# Mutating a minibinder against UDP-N-acetylglucosamine 2-epimerase

The surface covered by the binder was a largely hydrophobic helical face and an adjoining exposed strand edge of UDP-N-acetylglucosamine 2-epimerase from Campylobacterales. The 87-residue minibinder laid a helix across that face and paired a strand with the edge. All structures and binding outcomes here were computed, and none was measured experimentally.

Target sequence: MKVCVITGTRAEYGLLYWLIKEFQNDDFFQVQIIATGMHLSPEFGLTYKEIEKEFKINKKIEILLSSDTPVGISKSMGLAQISFAEAYEELKPDLILVLGYRYEIFSAVSSAMICRIPVAHLHGGEATQGLIDEAIRHALT

Starting binder: MEELELDKFMEVEVEEEDEDNQITINITFLPPDDDDDEEEKLIYLIIFLFLLIKFILKVLKDLYISGNRANIVIKIYDYEELKKLNQ

A model of the two together, with the target as the first chain:
């Protein structure tokens, strides 16, 4: 089963990291990774490099524009939707897995719906995400 | 996997929406009874995380094997939010 994990921020990556590891440890799954959003931003530290320390990124989708206005965000979502459609055609995932509510995630889900790819969408509060991340770090030590 | 004692660390509620071909799974973290023990709370959270990840993998496997192409929404609730609602 090809599962494509899409991550746009360092905050999303904490729980997604452990899911990716478990997918890799299970021969049933073939994990794919798309890094987008803030992961590809120099301003936010190019956090895709943390992912690449342990995993192969199958696609990097740049969607950041210089504008944070509603129009600018809408244009970024449009470009993202185009890029995700092309990535899905290439990678041919059986399922998309996403976490959270950021605008790039909505574009990924919207494109997957048109491409008729099932979506697993995880939702949790930012406080819950922080607590999960802290627990993960302590378990590793 | 049914012997993992999920009921001690999480509460799971499944909702099916036929019209939208969507399955919603509500998962609530259940902390220990003693809320003054920070170390015990952390241990419970780690166990919850492990069980959550294993549960997600199982759900994805079962739906794929059955040919079910439903969209899946997994909502994860913090115990503190539930505590506030009940007070």
């Amino acid at each position: 089963m090809k599962v494509c994990v899409i991550t746009g921020t360092r905050a999303e990556y904490g729980l997604l990291y452990w899911l990716i590891k478990e997918f890799q440890n299970d021969d049933f799954f073939q994990v794919q990774i798309i890094a987008t959003g803030m992961h590809l931003s120099p301003e936010f530290g190019l956090t895709y490099k943390e992912i690449e320390k342990e995993f192969k990124i199958n696609k990097k989708i740049e969607i950041l524009l210089s504008s944070d206005t509603p129009v600018g965000i809408s244009k970024s979502m449009g470009l993202a939707q185009i890029s995700f459609a092309e990535a899905y055609e290439e990678l041919k995932p059986d399922l998309i897995l996403v976490l959270g509510y950021r605008y790039e995630i909505f574009s990924a889900v919207s494109s997957a719906m048109i491409c008729r790819i099932p979506v697993a969408h995880l939702h949790g509060g930012e406080a819950t995400q922080g607590l999960i991340d802290e627990a993960i770090r302590h378990a590793l030590t | 996997m049914e012997e993992l004692e999920l009921d001690k660390f999480m509460e799971v509620e499944v909702e099916e929406e036929d019209e939208d071909n969507q399955i919603t799974i509500n998962i609530t973290f259940l902390p220990p009874d003693d809320d003054d023990d920070e170390e015990e709370k952390l241990i419970y959270l780690i166990i919850f995380l492990f069980l959550l990840i294993k549960f997600i993998l199982k759900v994805l496997k079962d739906l794929y094997i059955s040919g079910n192409r439903a969209n899946i929404v997994i909502k994860i609730y913090d115990y503190e939010e539930l505590k506030k609602l009940n007070q």

A script chose the replacements, all in the binder. Each mutant was built on and compared with the incumbent, the best design so far.

## I46L+I74F

Helix residue Ile46 touched target Ala135, while strand residue Ile74 made backbone hydrogen bonds to target His121 and His123 and lay against Leu122. The pair was predicted to be harmless, without improving anything. Both new residues kept those contacts, probably because they remained hydrophobic and strand pairing uses the backbone. The starting design stayed the incumbent.

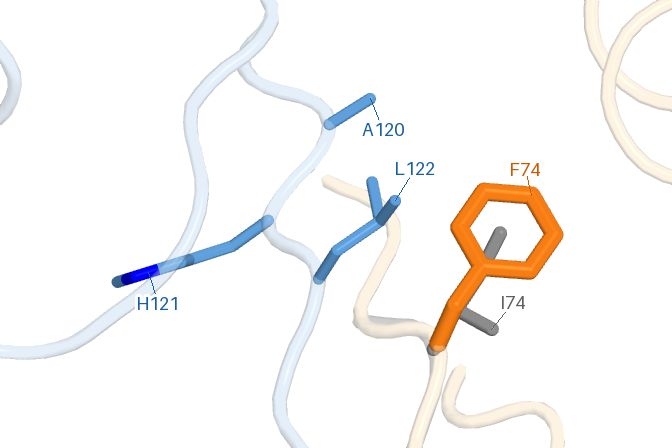
I74F near target Ala120, His121 and Leu122, with the old side chain gray, the new one orange and target residues blue. Here and below, any dashes link polar atoms that lie close in one sampled model; a bond that most other predictions lack is treated as absent in the text.

## Y64W+N71D

Tyr64, on the helix, rested against target Met1, Phe28 and Asp94; Asn71, on the strand, hydrogen-bonded to the backbone of target Val119. Predicted binding was about unchanged. Trp64 and Asp71 reproduced these interactions, suggesting room for a larger ring at 64.

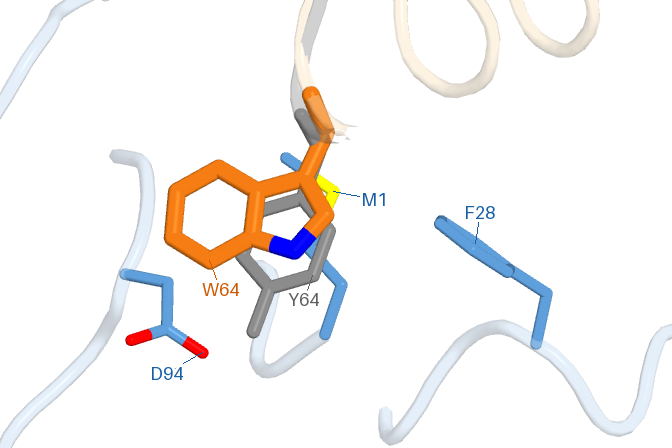
Y64W beside target Met1, Phe28 and Asp94.

## R69F+N71T+I72S+I76V

Loop residue Arg69 touched target Pro118 and bonded to the Arg116 backbone. Asn71 bonded to target Val119, Ile72 paired with target Val119 and His121 while covering Ala120, and Ile76 paired with target His123. This mutant was predicted to bind much more weakly. Phe69 reached target Met1, Leu95 and Pro118, and Val76 stayed paired, but Thr71 and Ser72 lost their hydrogen bonds. One end of the strand had apparently peeled away.

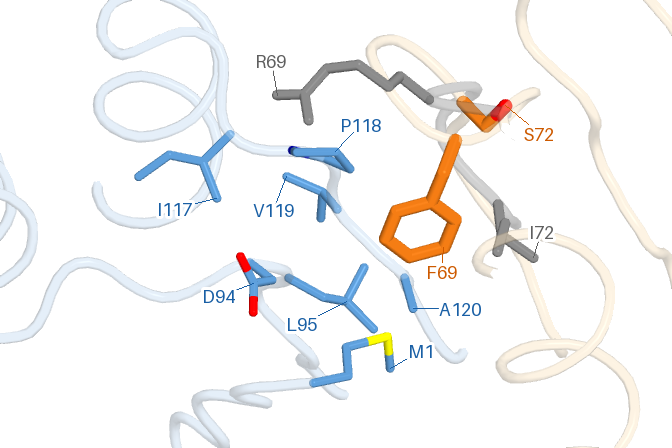
R69F and I72S near target Leu95, Pro118, Val119 and Ala120.

## K61R+R69K+V73A+I76L

Helix residue Lys61 formed a salt bridge with target Asp26 and leaned on Phe28 and Phe29. Arg69 met target Arg116 and Pro118, Val73 grazed target His121 and His123, and Ile76 paired with the latter. The set was predicted to be neutral. Arg61 preserved the salt bridge and Leu76 the pairing, which may explain the tolerance, although Lys69 lost the backbone bond.

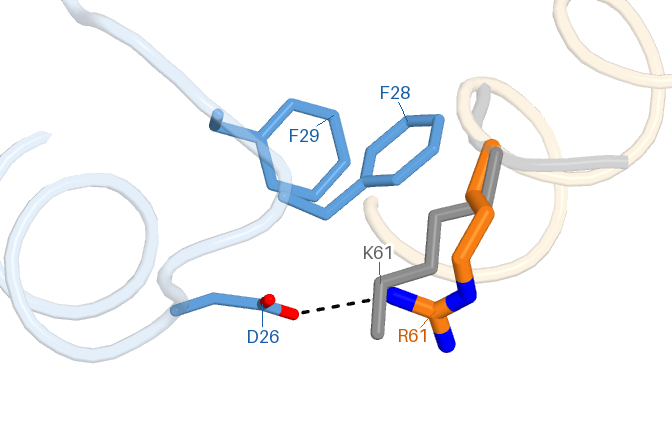
K61R beside target Asp26, Phe28 and Phe29.

## L49G+I53F+L57F+I72V

Along the helix, Leu49 touched target Ile132 and Ile136, Ile53 touched target Trp18, Leu19 and Glu22, and Leu57 touched target Glu22, Phe23 and Phe29. Ile72 paired with the target strand. Weaker binding was predicted. Val72 stayed paired, but Gly49 made no lasting contact, Phe53 lost target Glu22, and the helix let go of target Ala135. Two bulky rings and a helix-destabilizing glycine may have unseated it.

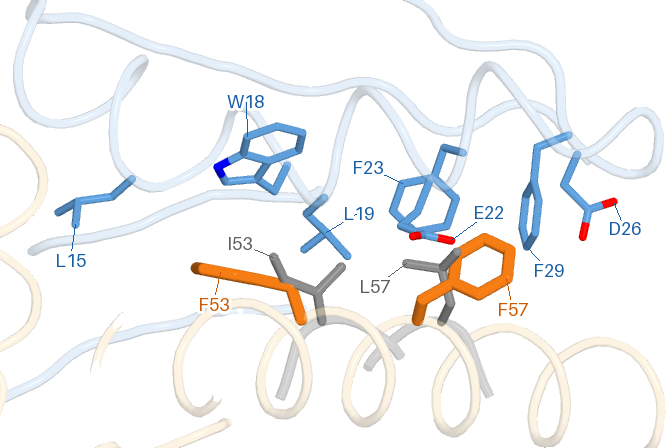
L57F and I53F among target Trp18, Leu19, Glu22, Phe23 and Phe29.

## L45Q+L49A

Leu45 lay against target Leu131 and Ala135, and Leu49 against target Ile132 and Ile136. Replacing both was predicted to be harmless. Gln45 retained target Leu131 and Ala49 only brushed the surface, so this stretch of helix seemed to contribute little.

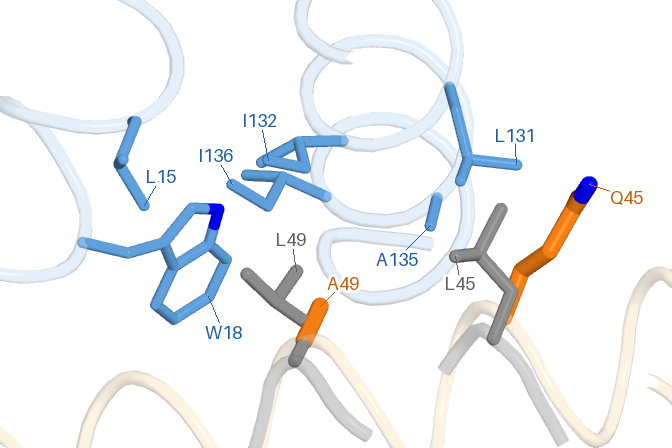
L45Q and L49A near target Leu131, Ile132, Ala135 and Ile136.

## L45K+I56M

Leu45 covered target Leu131 and Ala135; Ile56, further along the helix, touched target Leu19. The mutant was predicted to bind about as well as the incumbent. Lys45 gained a salt bridge to target Glu134 and Met56 also reached target Leu122, but the added contacts brought no evident benefit.

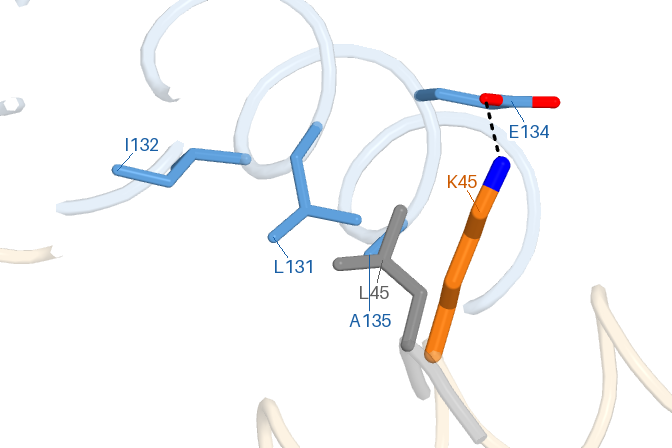
L45K near target Leu131, Glu134 and Ala135.

## L57F+K61E+I72V+V73T

Leu57 sat against target Glu22, Phe23 and Phe29, and Lys61 bridged to target Asp26. Ile72 and Val73 ran along the target's strand edge. The combination was predicted to be very harmful, and no reliable complex emerged. Glu61 would face a like charge at target Asp26, a plausible cause, though Phe57 might also have crowded the interface.

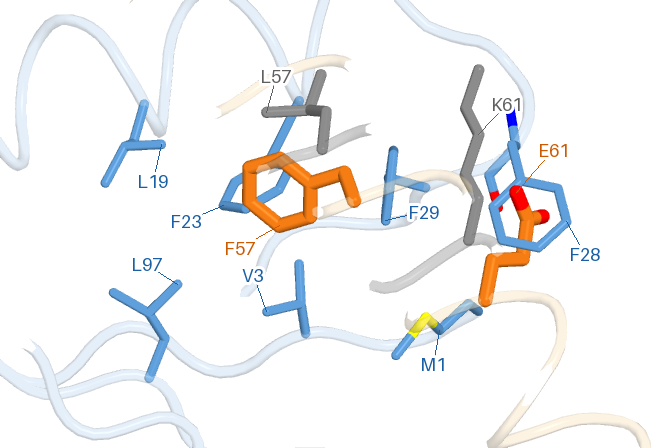
L57F and K61E overlaid on the incumbent's pose, near target Phe23, Phe28 and Phe29.

## Y64W+N71H

Tyr64 contacted target Met1, Phe28 and Asp94, and Asn71 bonded to the target Val119 backbone. This mutant was predicted to bind more tightly and became the incumbent. Trp64 kept the same partners, while His71 traded the hydrogen bond for packing against target Val119. Larger rings may have buried more surface, although Trp64 had brought no gain alongside Asp71.

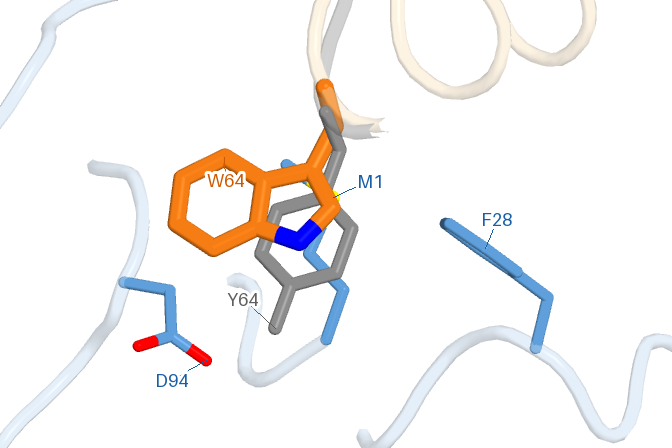
Y64W against target Met1, Phe28 and Asp94.

## I46L+I53K+K61F+V73N

Ile46 touched target Ala135, and Ile53 nestled among target Leu15, Trp18, Leu19 and Glu22. Lys61 bridged to target Asp26, and Val73 skimmed the target strand. Far weaker binding was predicted, with the binder's placement left uncertain. Lys53 would put charge into a mostly nonpolar site and Phe61 would remove the salt bridge; either could have been responsible.

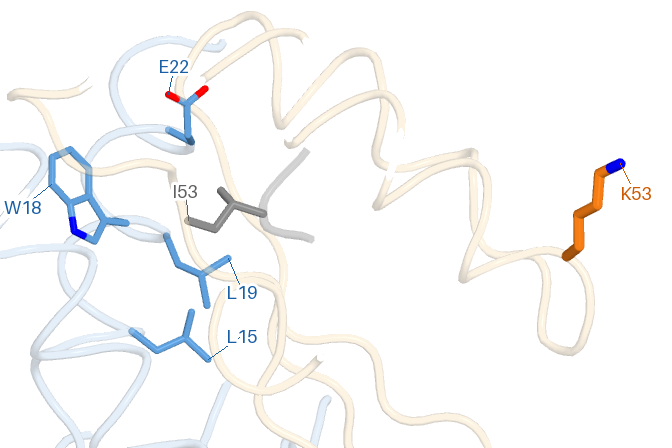
I53K overlaid on the incumbent's pose, among target Leu15, Trp18, Leu19 and Glu22.

## L45I+K61L+R69W+I74L

Leu45 touched target Leu131, Lys61 bridged to target Asp26, Arg69 rested on target Pro118, and Ile74 paired with the target strand. Together the replacements were predicted to be severely harmful. No dependable arrangement was found. Loss of the charge at 61 was again a suspect, though bulky Trp69 could not be excluded.

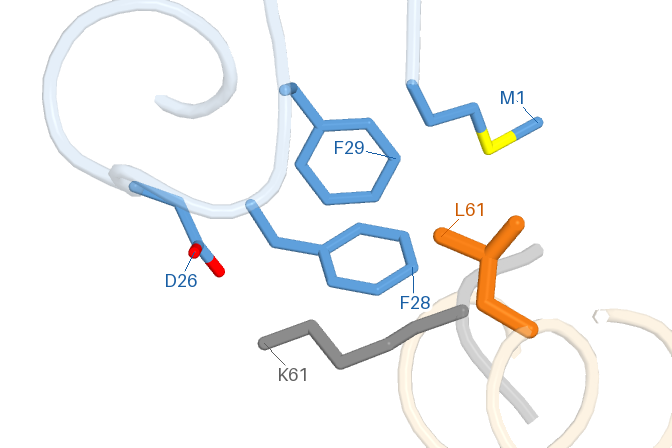
K61L overlaid on the incumbent's pose, near target Asp26, Phe28 and Phe29.

## A70P+H71N

Loop residue Ala70 grazed target Val119, and His71 lay against it. The pair was predicted to be harmful. Asn71 recovered its hydrogen bond, but Pro70 only brushed target Pro118, which binder Arg69 no longer touched. Proline's rigidity may have distorted the approach to the strand.

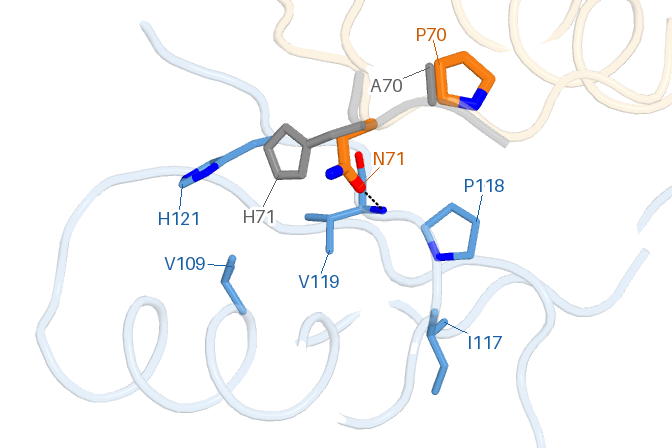
H71N and A70P near target Pro118, Val119 and His121.

## I53H+K75R

Ile53 contacted target Leu15, Trp18, Leu19 and Glu22, while strand residue Lys75 scarcely reached target His123. The mutant was predicted to bind more weakly. Arg75 settled against target His123, but His53 kept only target Trp18 and Leu19. A flat, polar ring probably fitted that site less well than isoleucine.

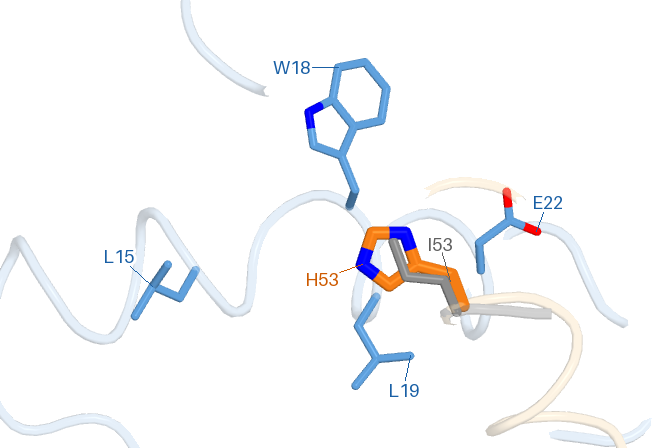
I53H among target Leu15, Trp18, Leu19 and Glu22.

## I46V+I53E+L60W+H71S

Ile46 touched target Ala135, and Ile53 occupied the site around target Leu19. Helix residue Leu60 met target Phe23, Phe29 and Leu95, and His71 met target Val119. A large loss of binding was predicted, with no trustworthy pose. Glu53 would bring negative charge near target Glu22, and Trp60 might have been too large.

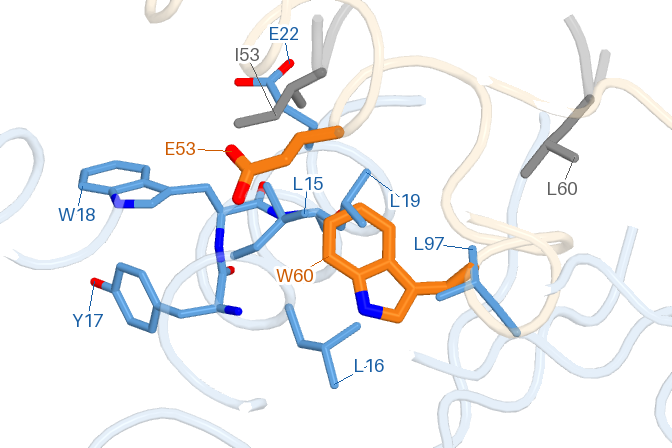
I53E and L60W overlaid on the incumbent's pose, near target Trp18, Leu19, Glu22 and Leu97.

## H71N+K75N

His71 rested on target Val119, and Lys75 brushed target His123. These replacements were predicted to be harmless. Asn71 bonded to the target Val119 backbone, and Asn75 stayed marginal. Histidine therefore seemed dispensable at 71, making proline the likelier liability in A70P+H71N.

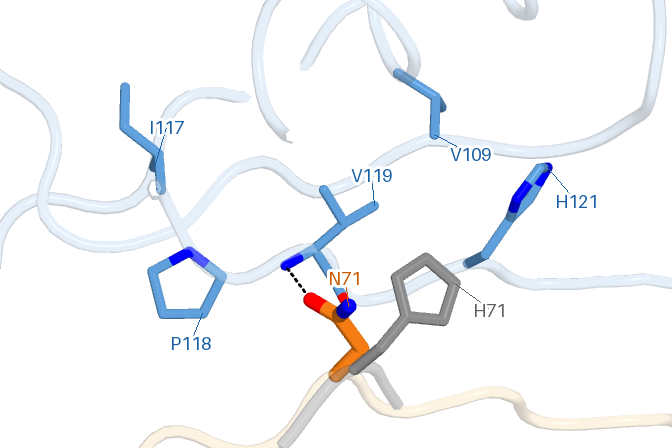
H71N near target Pro118, Val119 and His121.

## E17D+L52M+L57V+I65L

Glu17, in another binder strand, and helix residue Leu52 had no persistent target contacts. Leu57 touched target Glu22, Phe23 and Phe29, and Ile65 touched target Phe28. The set was predicted to be helpful and became the incumbent. Met52 reached target Leu15, Val57 and Leu65 kept their partners, and Asp17 stayed clear. Binder Phe50 also gained target Trp18. Smaller Val57 may have let the helix settle, but no replacement was tested alone.

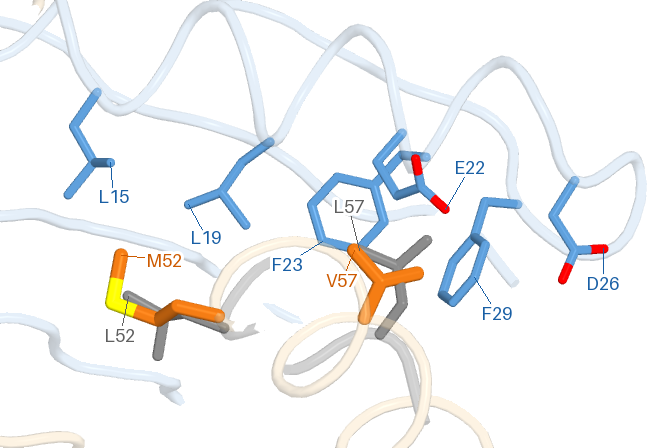
L57V and L52M near target Leu15, Glu22, Phe23 and Phe29.

## K61H+E80P

Lys61 bridged to target Asp26 and leaned on Phe28 and Phe29; Glu80, in the second helix, skimmed target Glu126. The prediction was for much weaker binding, without a credible pose. Shorter, mostly uncharged histidine would probably lose the salt bridge, and proline could have disrupted the second helix.

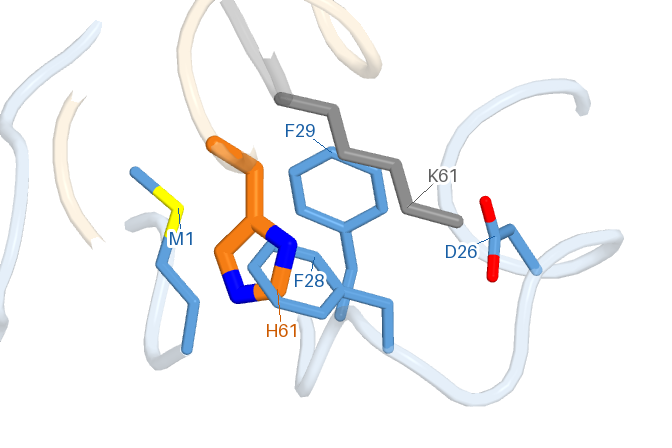
K61H overlaid on the incumbent's pose, near target Asp26, Phe28 and Phe29.

## L45A+K75N

Leu45 by now had no stable target contact, while Lys75 lay against target His123 and Gly125. Predicted binding hardly changed. Ala45 touched target Leu131 and Asn75 only grazed target His123, suggesting that neither position mattered much.

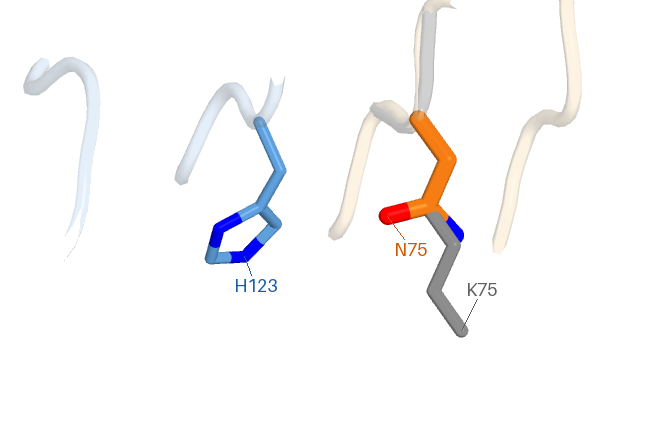
K75N beside target His123, with the old binder laid onto the new pose.

## What the predictions favored

The best design carried Y64W+N71H and E17D+L52M+L57V+I65L. It had a confidently modelled interface and was predicted to bind more tightly than the start.

Final binder: MEELELDKFMEVEVEEDDEDNQITINITFLPPDDDDDEEEKLIYLIIFLFLMIKFIVKVLKDLWLSGNRAHIVIKIYDYEELKKLNQ

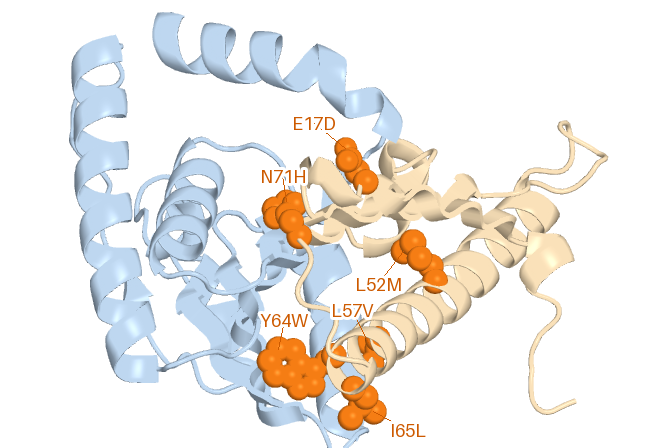
The final complex, with the target pale blue, the binder pale orange and side chains differing from the start as orange spheres.

Because replacements came in groups, these preferences were inferences. The predictions favored aliphatic side chains at binder positions 53, 56, 57 and 60, against target Trp18, Leu19, Phe23 and Phe29, with methionine at 52 and an aromatic at 64. They favored lysine or arginine at 61, opposite target Asp26, and hydrophobic residues at 72 and 74 in a strand paired with target Val119, His121 and His123. Binder positions 45 and 75 were permissive.

The changes to avoid, each seen only in mutants predicted to bind more weakly, were charges or rings at 53, bulky aromatics at 57, 60 or 69, loss of positive charge at 61, serine at 72, and proline at 70 or 80.